User: The target is a PilZ domain-containing protein from Uliginosibacterium: MLDASDKEPDCSMLTQRERERRAALRRRIDWPLLVTRTTGELLACHAVDVSEEGLRLRSAHAFAPGSLLRLRLQIPGQGECILRSRVCYQVLESDSILTGVRFEQVPPQWGDWLRMAQRC

The starting design is a 70-residue minibinder: MSTLDPDGLSPAERRLVRKYMRRFSRFVRRNKADKKAISSPEEKRAFMRKMFAEWREIDAELQRERRRLR

In silico complex, binder last:
């Protein structure tokens, strides 16, 4: 298993400042979400942590690295958010499938929404 | 909202999805609590098999109901 810095989505090189910002905002969560595959299939998943750059989700189904997923996410206090993302890695654990994704686009207010949601 | 749904969901499908996501949220919370009480590796494996079967059934039922709306 990779350490925390190596397990961050490894889809791009980040500046030192950007890495620090990601670490400062990565929060443990337990948010339900729907994942849409390119086939149109909708799958229930839950996010176990989140940052400005991405999230990790648990699922009953595998998602291949490099895949594009659309995430339909309920943010406490802010409602539904839809994000495009790319699978960076997948870890097969004995009791779950953990998938790390990187967002390809976020709303300009994403960091503020994350901070507000964490106060709950 | 009047925004286009990027997954092509109708208003009826969005209501259906909302219903199933509430069910799924309860499912996740219940299983997290139940799993915490299991110390036996054998019992934990059995619990996880049951949990994944139920998880897949939630997904399958959503797809069936969605198809009825189309």
């Amino acid at each position: 298993m990779l350490d925390a810095s190596d397990k961050e989505p490894d889809c791009s090189m980040l500046t030192q400042r950007e890495r620090e910002r990601r670490a400062a905002l990565r929060r443990r969560i337990d948010w339900p979400l729907l994942v849409t595959r390119t086939t149109g299939e909708l799958l229930a998943c839950h996010a176990v942590d989140v940052s400005e750059e991405g999230l990790r989700l648990r699922s009953a189904h595998a998602f291949a690295p490099g895949s594009l997923l659309r995430l339909r996410l309920q943010i406490p206090g802010q409602g539904e958010c839809i994000l495009r993302s790319r699978v960076c890695y997948q870890v097969l654990e004995s009791d779950s499938i953990l998938t790390g994704v990187r967002f390809e686009q976020v709303p300009p207010q994403w960091g503020d929404w994350l901070r507000m949601a964490q106060r709950c | 909202m009047s925004t286009l749904d990027p997954d092509g969901l109708s208003p009826a499908e969005r209501r259906l999805v909302r219903k199933y996501m509430r069910r799924f949220s309860r499912f996740v919370r219940r299983n997290k609590a139940d799993k915490k009480a299991i110390s036996s590796p054998e019992e934990k494996r059995a619990f996880m098999r049951k949990m994944f079967a139920e998880w897949r059934e939630i997904d399958a039922e959503l797809q069936r109901e969605r198809r009825r709306l189309r």

Where do they meet?

Expert: Two binder helices and a loop lie against a site made mostly of strands. The first helix covers the target's Pro32 to Leu34, the second runs along Leu42 to His46 and Arg58 to His61, and the loop reaches Arg70 and Arg72. All structures and binding effects here are computed, not measured, and may be mistaken.

User: What do Met21Ile and Asp59Val do in the first trial?

Expert: They give a large predicted loss. In the first helix, Met21 covers the target's Pro32, Leu33 and Leu34, whereas branched isoleucine meets Leu34 and Gln74. In the second, Asp59 hydrogen-bonds to the target's His61 and Ala44 backbone. Valine touches both residues, but its side chain cannot form those bonds.

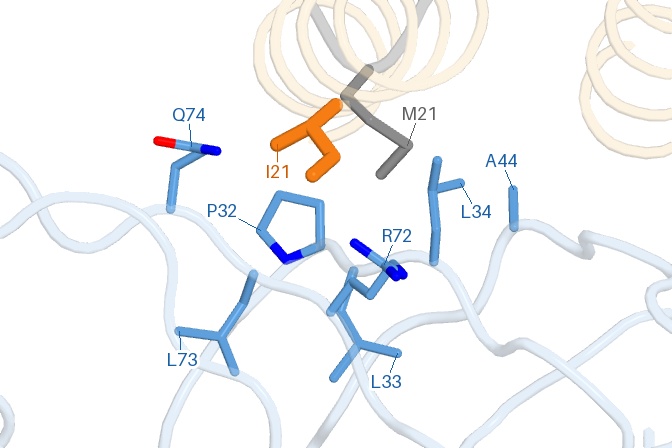
Met21Ile, with the old side chain gray, the new one orange, and target residues including Pro32, Leu34 and Gln74 blue. Throughout, dashed lines are the polar contacts of just the one model drawn; a bond that most other predictions lack is treated as absent in the text.

User: What about Asp59Asn with Gln63Phe?

Expert: The predicted loss is large. Asparagine removes Asp59's charge, and phenylalanine lacks the amide suited to Gln63's hydrogen bond with the target's Leu42 backbone. The variant cannot be placed reliably, so its contacts are unknown.

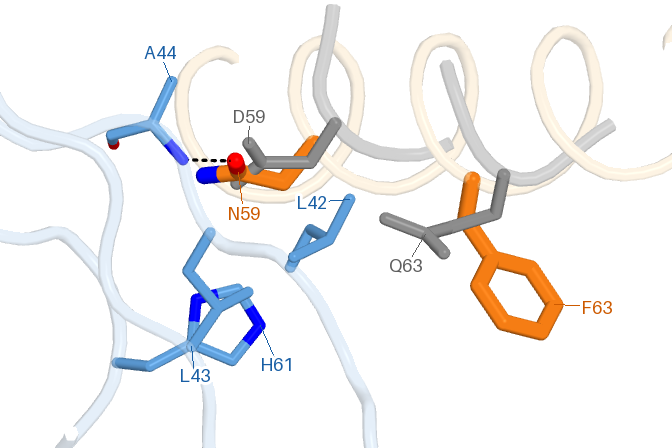
Asp59Asn and Gln63Phe beside target Leu42, Ala44 and His61.

User: And Asp7Glu with Phe24Met?

Expert: This pair brings a large predicted loss. The loop's Asp7 forms salt bridges with target Arg70 and Arg72, while Phe24 in the first helix rests against target Pro32, Ala44 and Cys45. Glutamate adds length and methionine adds flexibility, but no dependable structure shows which matters.

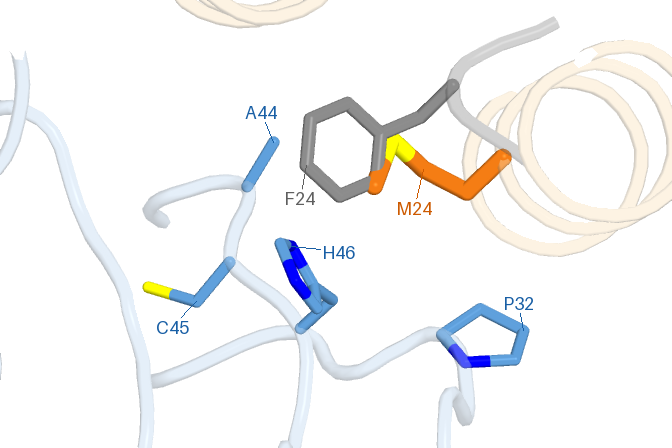
Phe24Met near target Pro32, Ala44, Cys45 and His46.

User: How do Asp59Ile and Arg66Trp fare?

Expert: A large loss is predicted. Arg66, late in the second helix, lies against target Leu42 and hydrogen-bonds to the Gly40 backbone. Both substitutions replace charged hydrogen-bonding groups with hydrophobic bulk, which may suit exposed backbone poorly, though the new arrangement is uncertain.

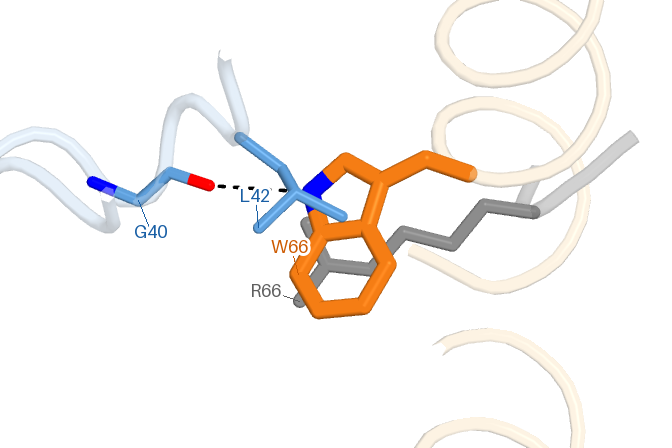
Arg66Trp with target Gly40 and Leu42.

User: What happens with Lys35Arg and Arg56Lys?

Expert: They produce a large predicted loss, despite preserving charge. Position 35 gives up a marginal contact with target Asp95, while position 56 goes from grazing target Ala60 and His61 to resting on Ala60. These small shifts do not explain the result.

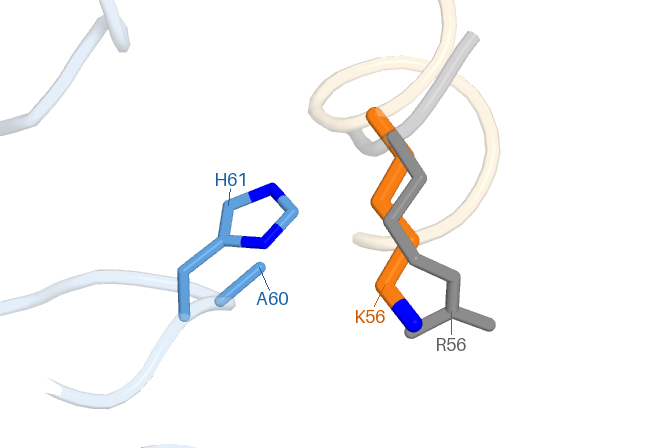
Arg56Lys beside target Ala60 and His61.

User: And Phe24Leu with Asp59Glu?

Expert: The result is a predicted loss. Leucine still meets target Pro32 and Ala44 but no longer reaches Cys45. Glutamate retains the hydrogen bonds to target Ala44 and His61. Contacts also shift at the binder's Met21, Phe52 and Trp55, suggesting that the helices sit differently.

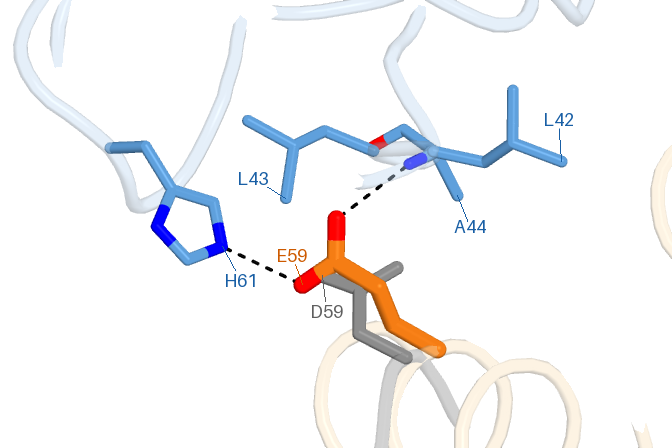
Asp59Glu near target Leu43, Ala44 and His61.

User: What does Asp59Asn do alongside Leu62Arg?

Expert: Together they cause a large predicted loss. Leu62 in the second helix only brushes target Leu34 and Leu42. Arginine would bring charge near those hydrophobic residues while position 59 loses its own, but without a reliable placement either explanation is tentative.

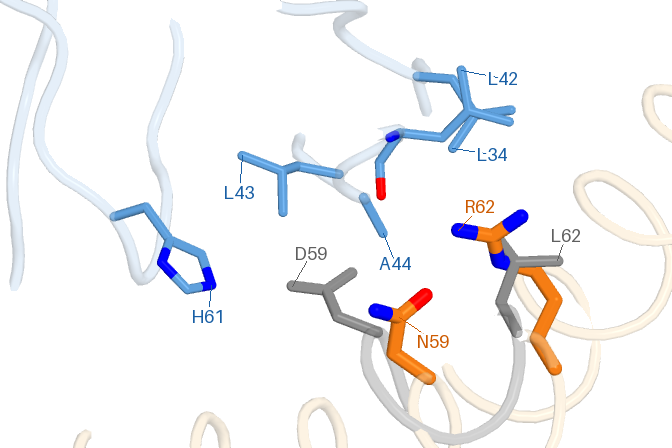
Asp59Asn and Leu62Arg overlaid on the parent's pose, with target Leu34, Leu42, Ala44 and His61.

User: How about Leu9Trp and Arg14Glu?

Expert: This trial shows a large predicted loss. The loop's Leu9 skims target Leu42 and Arg72. The binder's Arg14 is also near Arg72, but pairs with target Glu80. Glutamate could relieve one repulsion only to create another, and tryptophan may be too bulky. How the variant sits is unresolved.

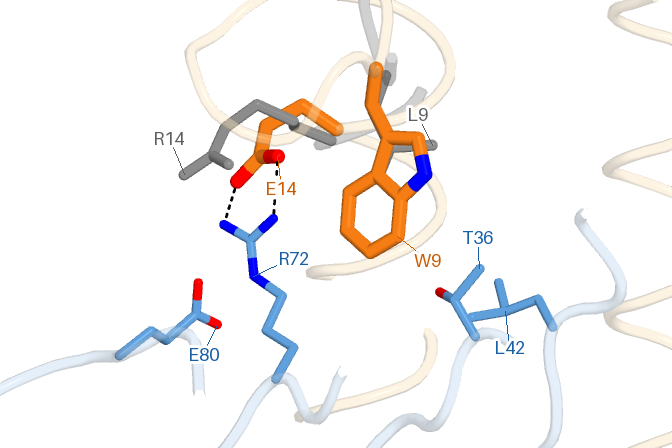
Leu9Trp and Arg14Glu near target Leu42, Arg72 and Glu80.

User: What follows from Pro6Gly with Trp55Phe?

Expert: A large predicted loss follows. The loop's Pro6 contacts target Arg70 and Ile82. Trp55, in the second helix, lies against target His46 and Arg58 to Ala60 and hydrogen-bonds to the Ala44 backbone. Phenylalanine lacks the indole's donor, and glycine may loosen the loop, though no trustworthy structure confirms either effect.

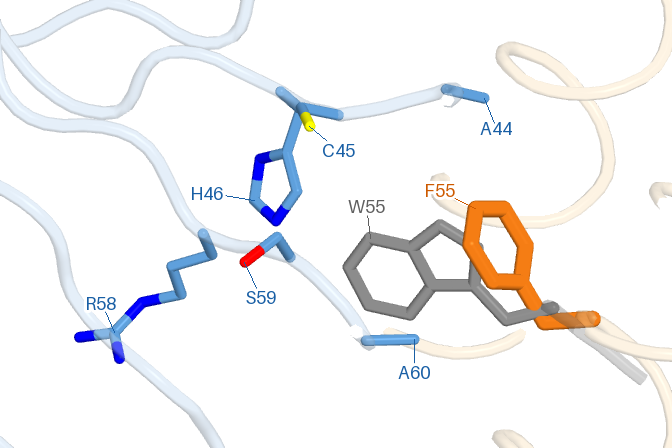
Trp55Phe overlaid on the parent's pose, with target Ala44, His46 and Arg58 to Ala60.

User: And Ser25Ala with Val28Ile?

Expert: They yield a predicted gain. In the first helix, alanine settles against target Pro32, which serine hardly reaches. Isoleucine keeps valine's contact with target His46 and adds Pro32. Better nonpolar coverage of the proline ring plausibly helps, and both substitutions enter the parent sequence.

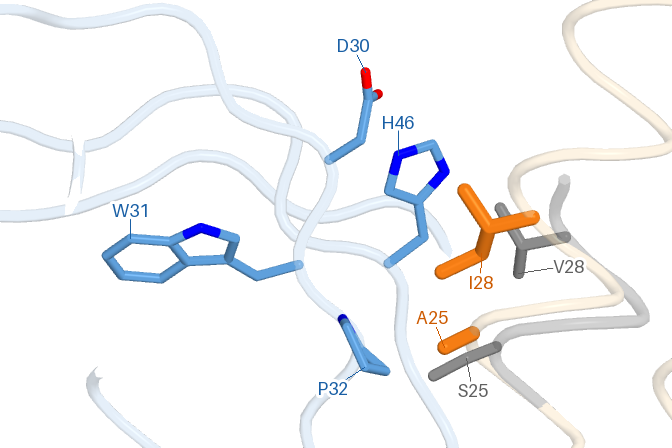
Ser25Ala and Val28Ile around target Pro32 and His46.

User: What do Phe24Val and Trp55His do?

Expert: The prediction is a large loss. Valine keeps only Pro32 of the target residues beneath the phenyl ring. Histidine preserves the bond to target Ala44 but loses His46 and Arg58 to Ala60. Both side chains shrink, so reduced coverage is a likely cause.

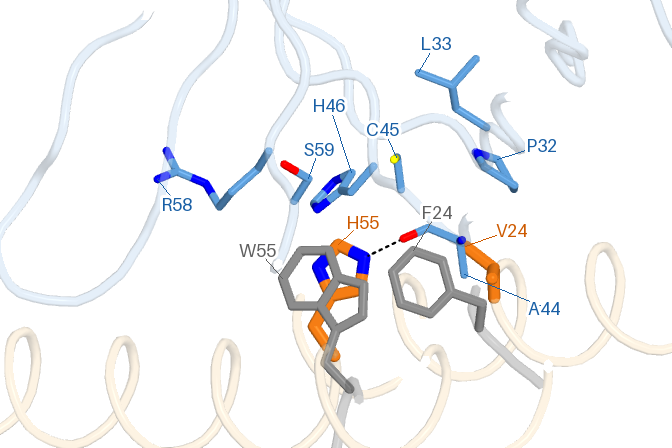
Phe24Val and Trp55His with target Pro32, Ala44, His46 and Arg58.

User: And Met21Leu with Phe24Gly?

Expert: These lead to a large predicted loss. Leucine retains target Leu33 and Leu34 but releases Pro32, and glycine probably leaves a gap in place of the ring. The salt bridge between binder Lys32 and target Asp30 also disappears.

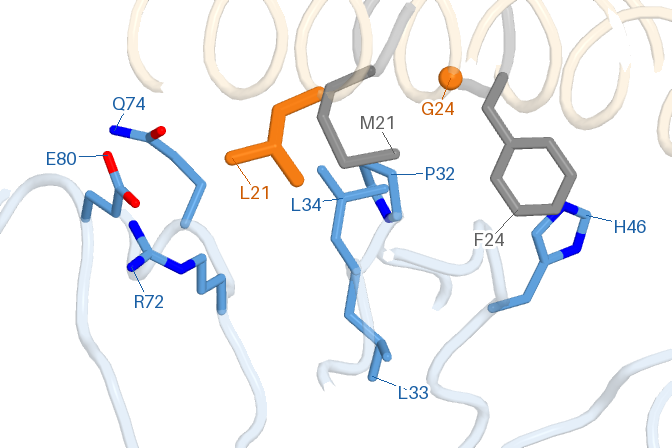
Met21Leu and Phe24Gly near target Pro32, Leu33, Leu34 and His46.

User: How do Leu9Phe and Val17Met fare?

Expert: A gain is predicted. Phenylalanine turns glancing contacts with target Leu42 and Arg72 into closer packing. In the first helix, Val17 meets only target Leu34, while methionine also reaches Leu42 and Arg72. The added coverage apparently outweighs losses such as binder Asp7's hydrogen bond to target Thr36. Both join the parent sequence.

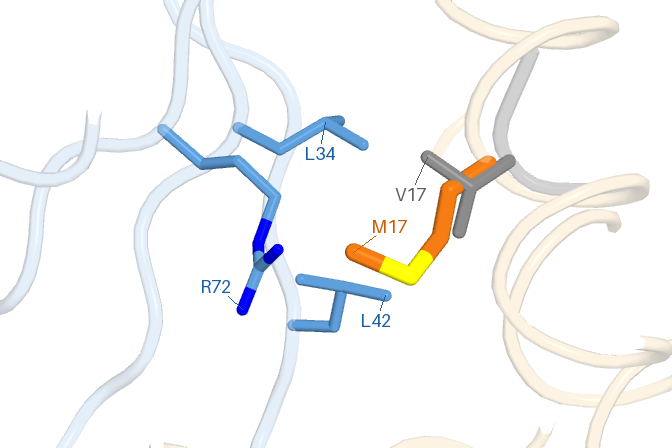
Val17Met beside target Leu34, Leu42 and Arg72.

User: What about Met17Ile and Ile28Gly?

Expert: They incur a large predicted loss. Isoleucine has less reach than methionine toward target Leu42 and Arg72, and glycine removes the side chain covering target Pro32 and His46. Lost packing is plausible, although the variant's placement is uncertain.

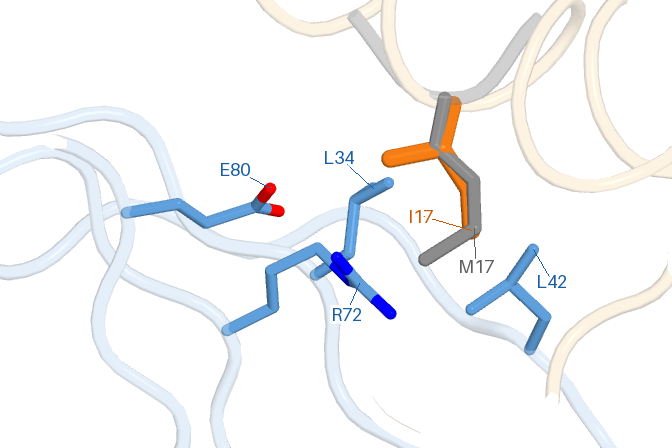
Met17Ile with target Leu34, Leu42, Arg72 and Glu80.

User: And Asp59Tyr with Leu62Phe?

Expert: That pair gives a predicted loss. Tyrosine trades the hydrogen bonds to target Ala44 and His61 for one to the Leu42 backbone, while position 62 stays against Leu42. The binder's Phe24 and Trp55 both lose target His46, suggesting that the added rings displace nearby packing.

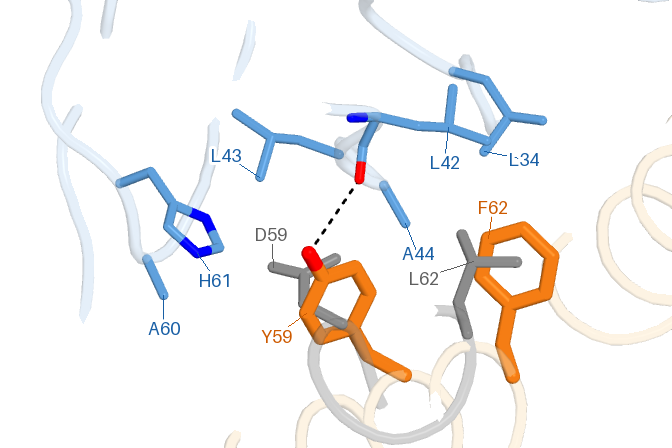
Asp59Tyr and Leu62Phe near target Leu42, Leu43, Ala44 and His61.

User: What does Phe24Met do alongside Leu62Ile?

Expert: The outcome is a predicted gain, and both pass into the parent sequence. Methionine keeps target Pro32, Ala44 and Cys45 but drops His46, while isoleucine stays on target Leu42. These contacts do not clearly explain the gain. The earlier loss involving Phe24Met may reflect its partner, Asp7Glu, or the different parent.

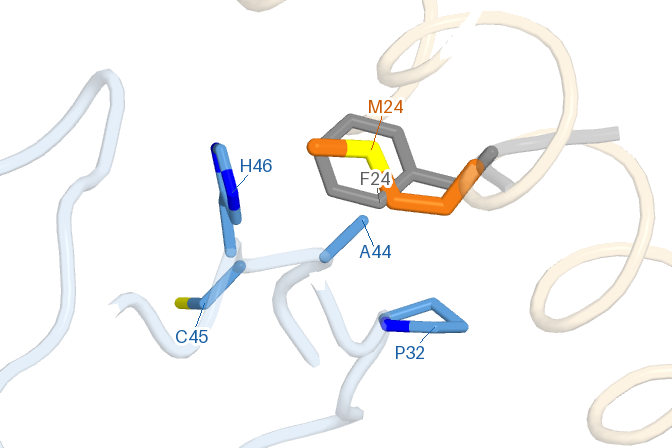
Phe24Met against target Pro32, Ala44, Cys45 and His46.

User: Which design is best overall?

Expert: The one carrying Leu9Phe, Val17Met, Phe24Met, Ser25Ala, Val28Ile and Leu62Ile, with a confidently modelled interface and a large predicted gain over the start: MSTLDPDGFSPAERRLMRKYMRRMARFIRRNKADKKAISSPEEKRAFMRKMFAEWREIDAEIQRERRRLR

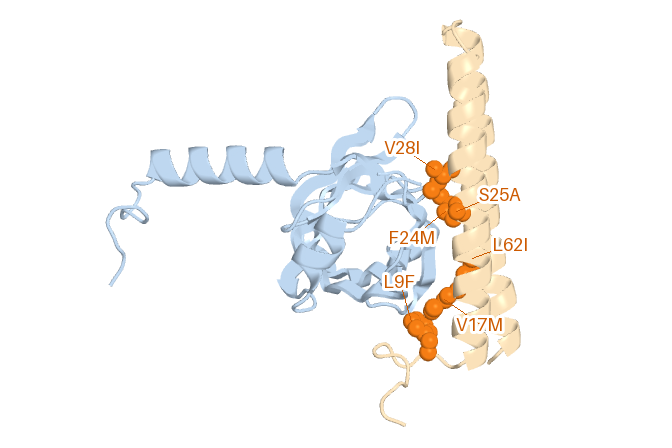
The final complex, with the target pale blue, the binder pale orange and the substituted side chains as orange spheres.

User: What does this target want from a binder?

Expert: The predictions favor broad nonpolar coverage from the first helix: Met17 reaching target Leu34, Leu42 and Arg72, and the binder's Met21, Ala25 and Ile28 surrounding target Pro32, together with methionine or phenylalanine at 24.

In the second helix, they favor Trp55 for its wide ring and Asp59 for its short, polar side chain, both hydrogen-bonded to the target's Ala44 backbone. The binder's Gln63 and Arg66 continue the backbone bonding, and Ile62 covers target Leu42. Binder Asp7 and Lys32 complement the charges of target Arg72 and Asp30.

The predictions discourage small side chains at 24 or 28, smaller rings at 55, and replacing Asp59, where every variant tried loses. Because all substitutions come in pairs, each preference for a single position remains an inference.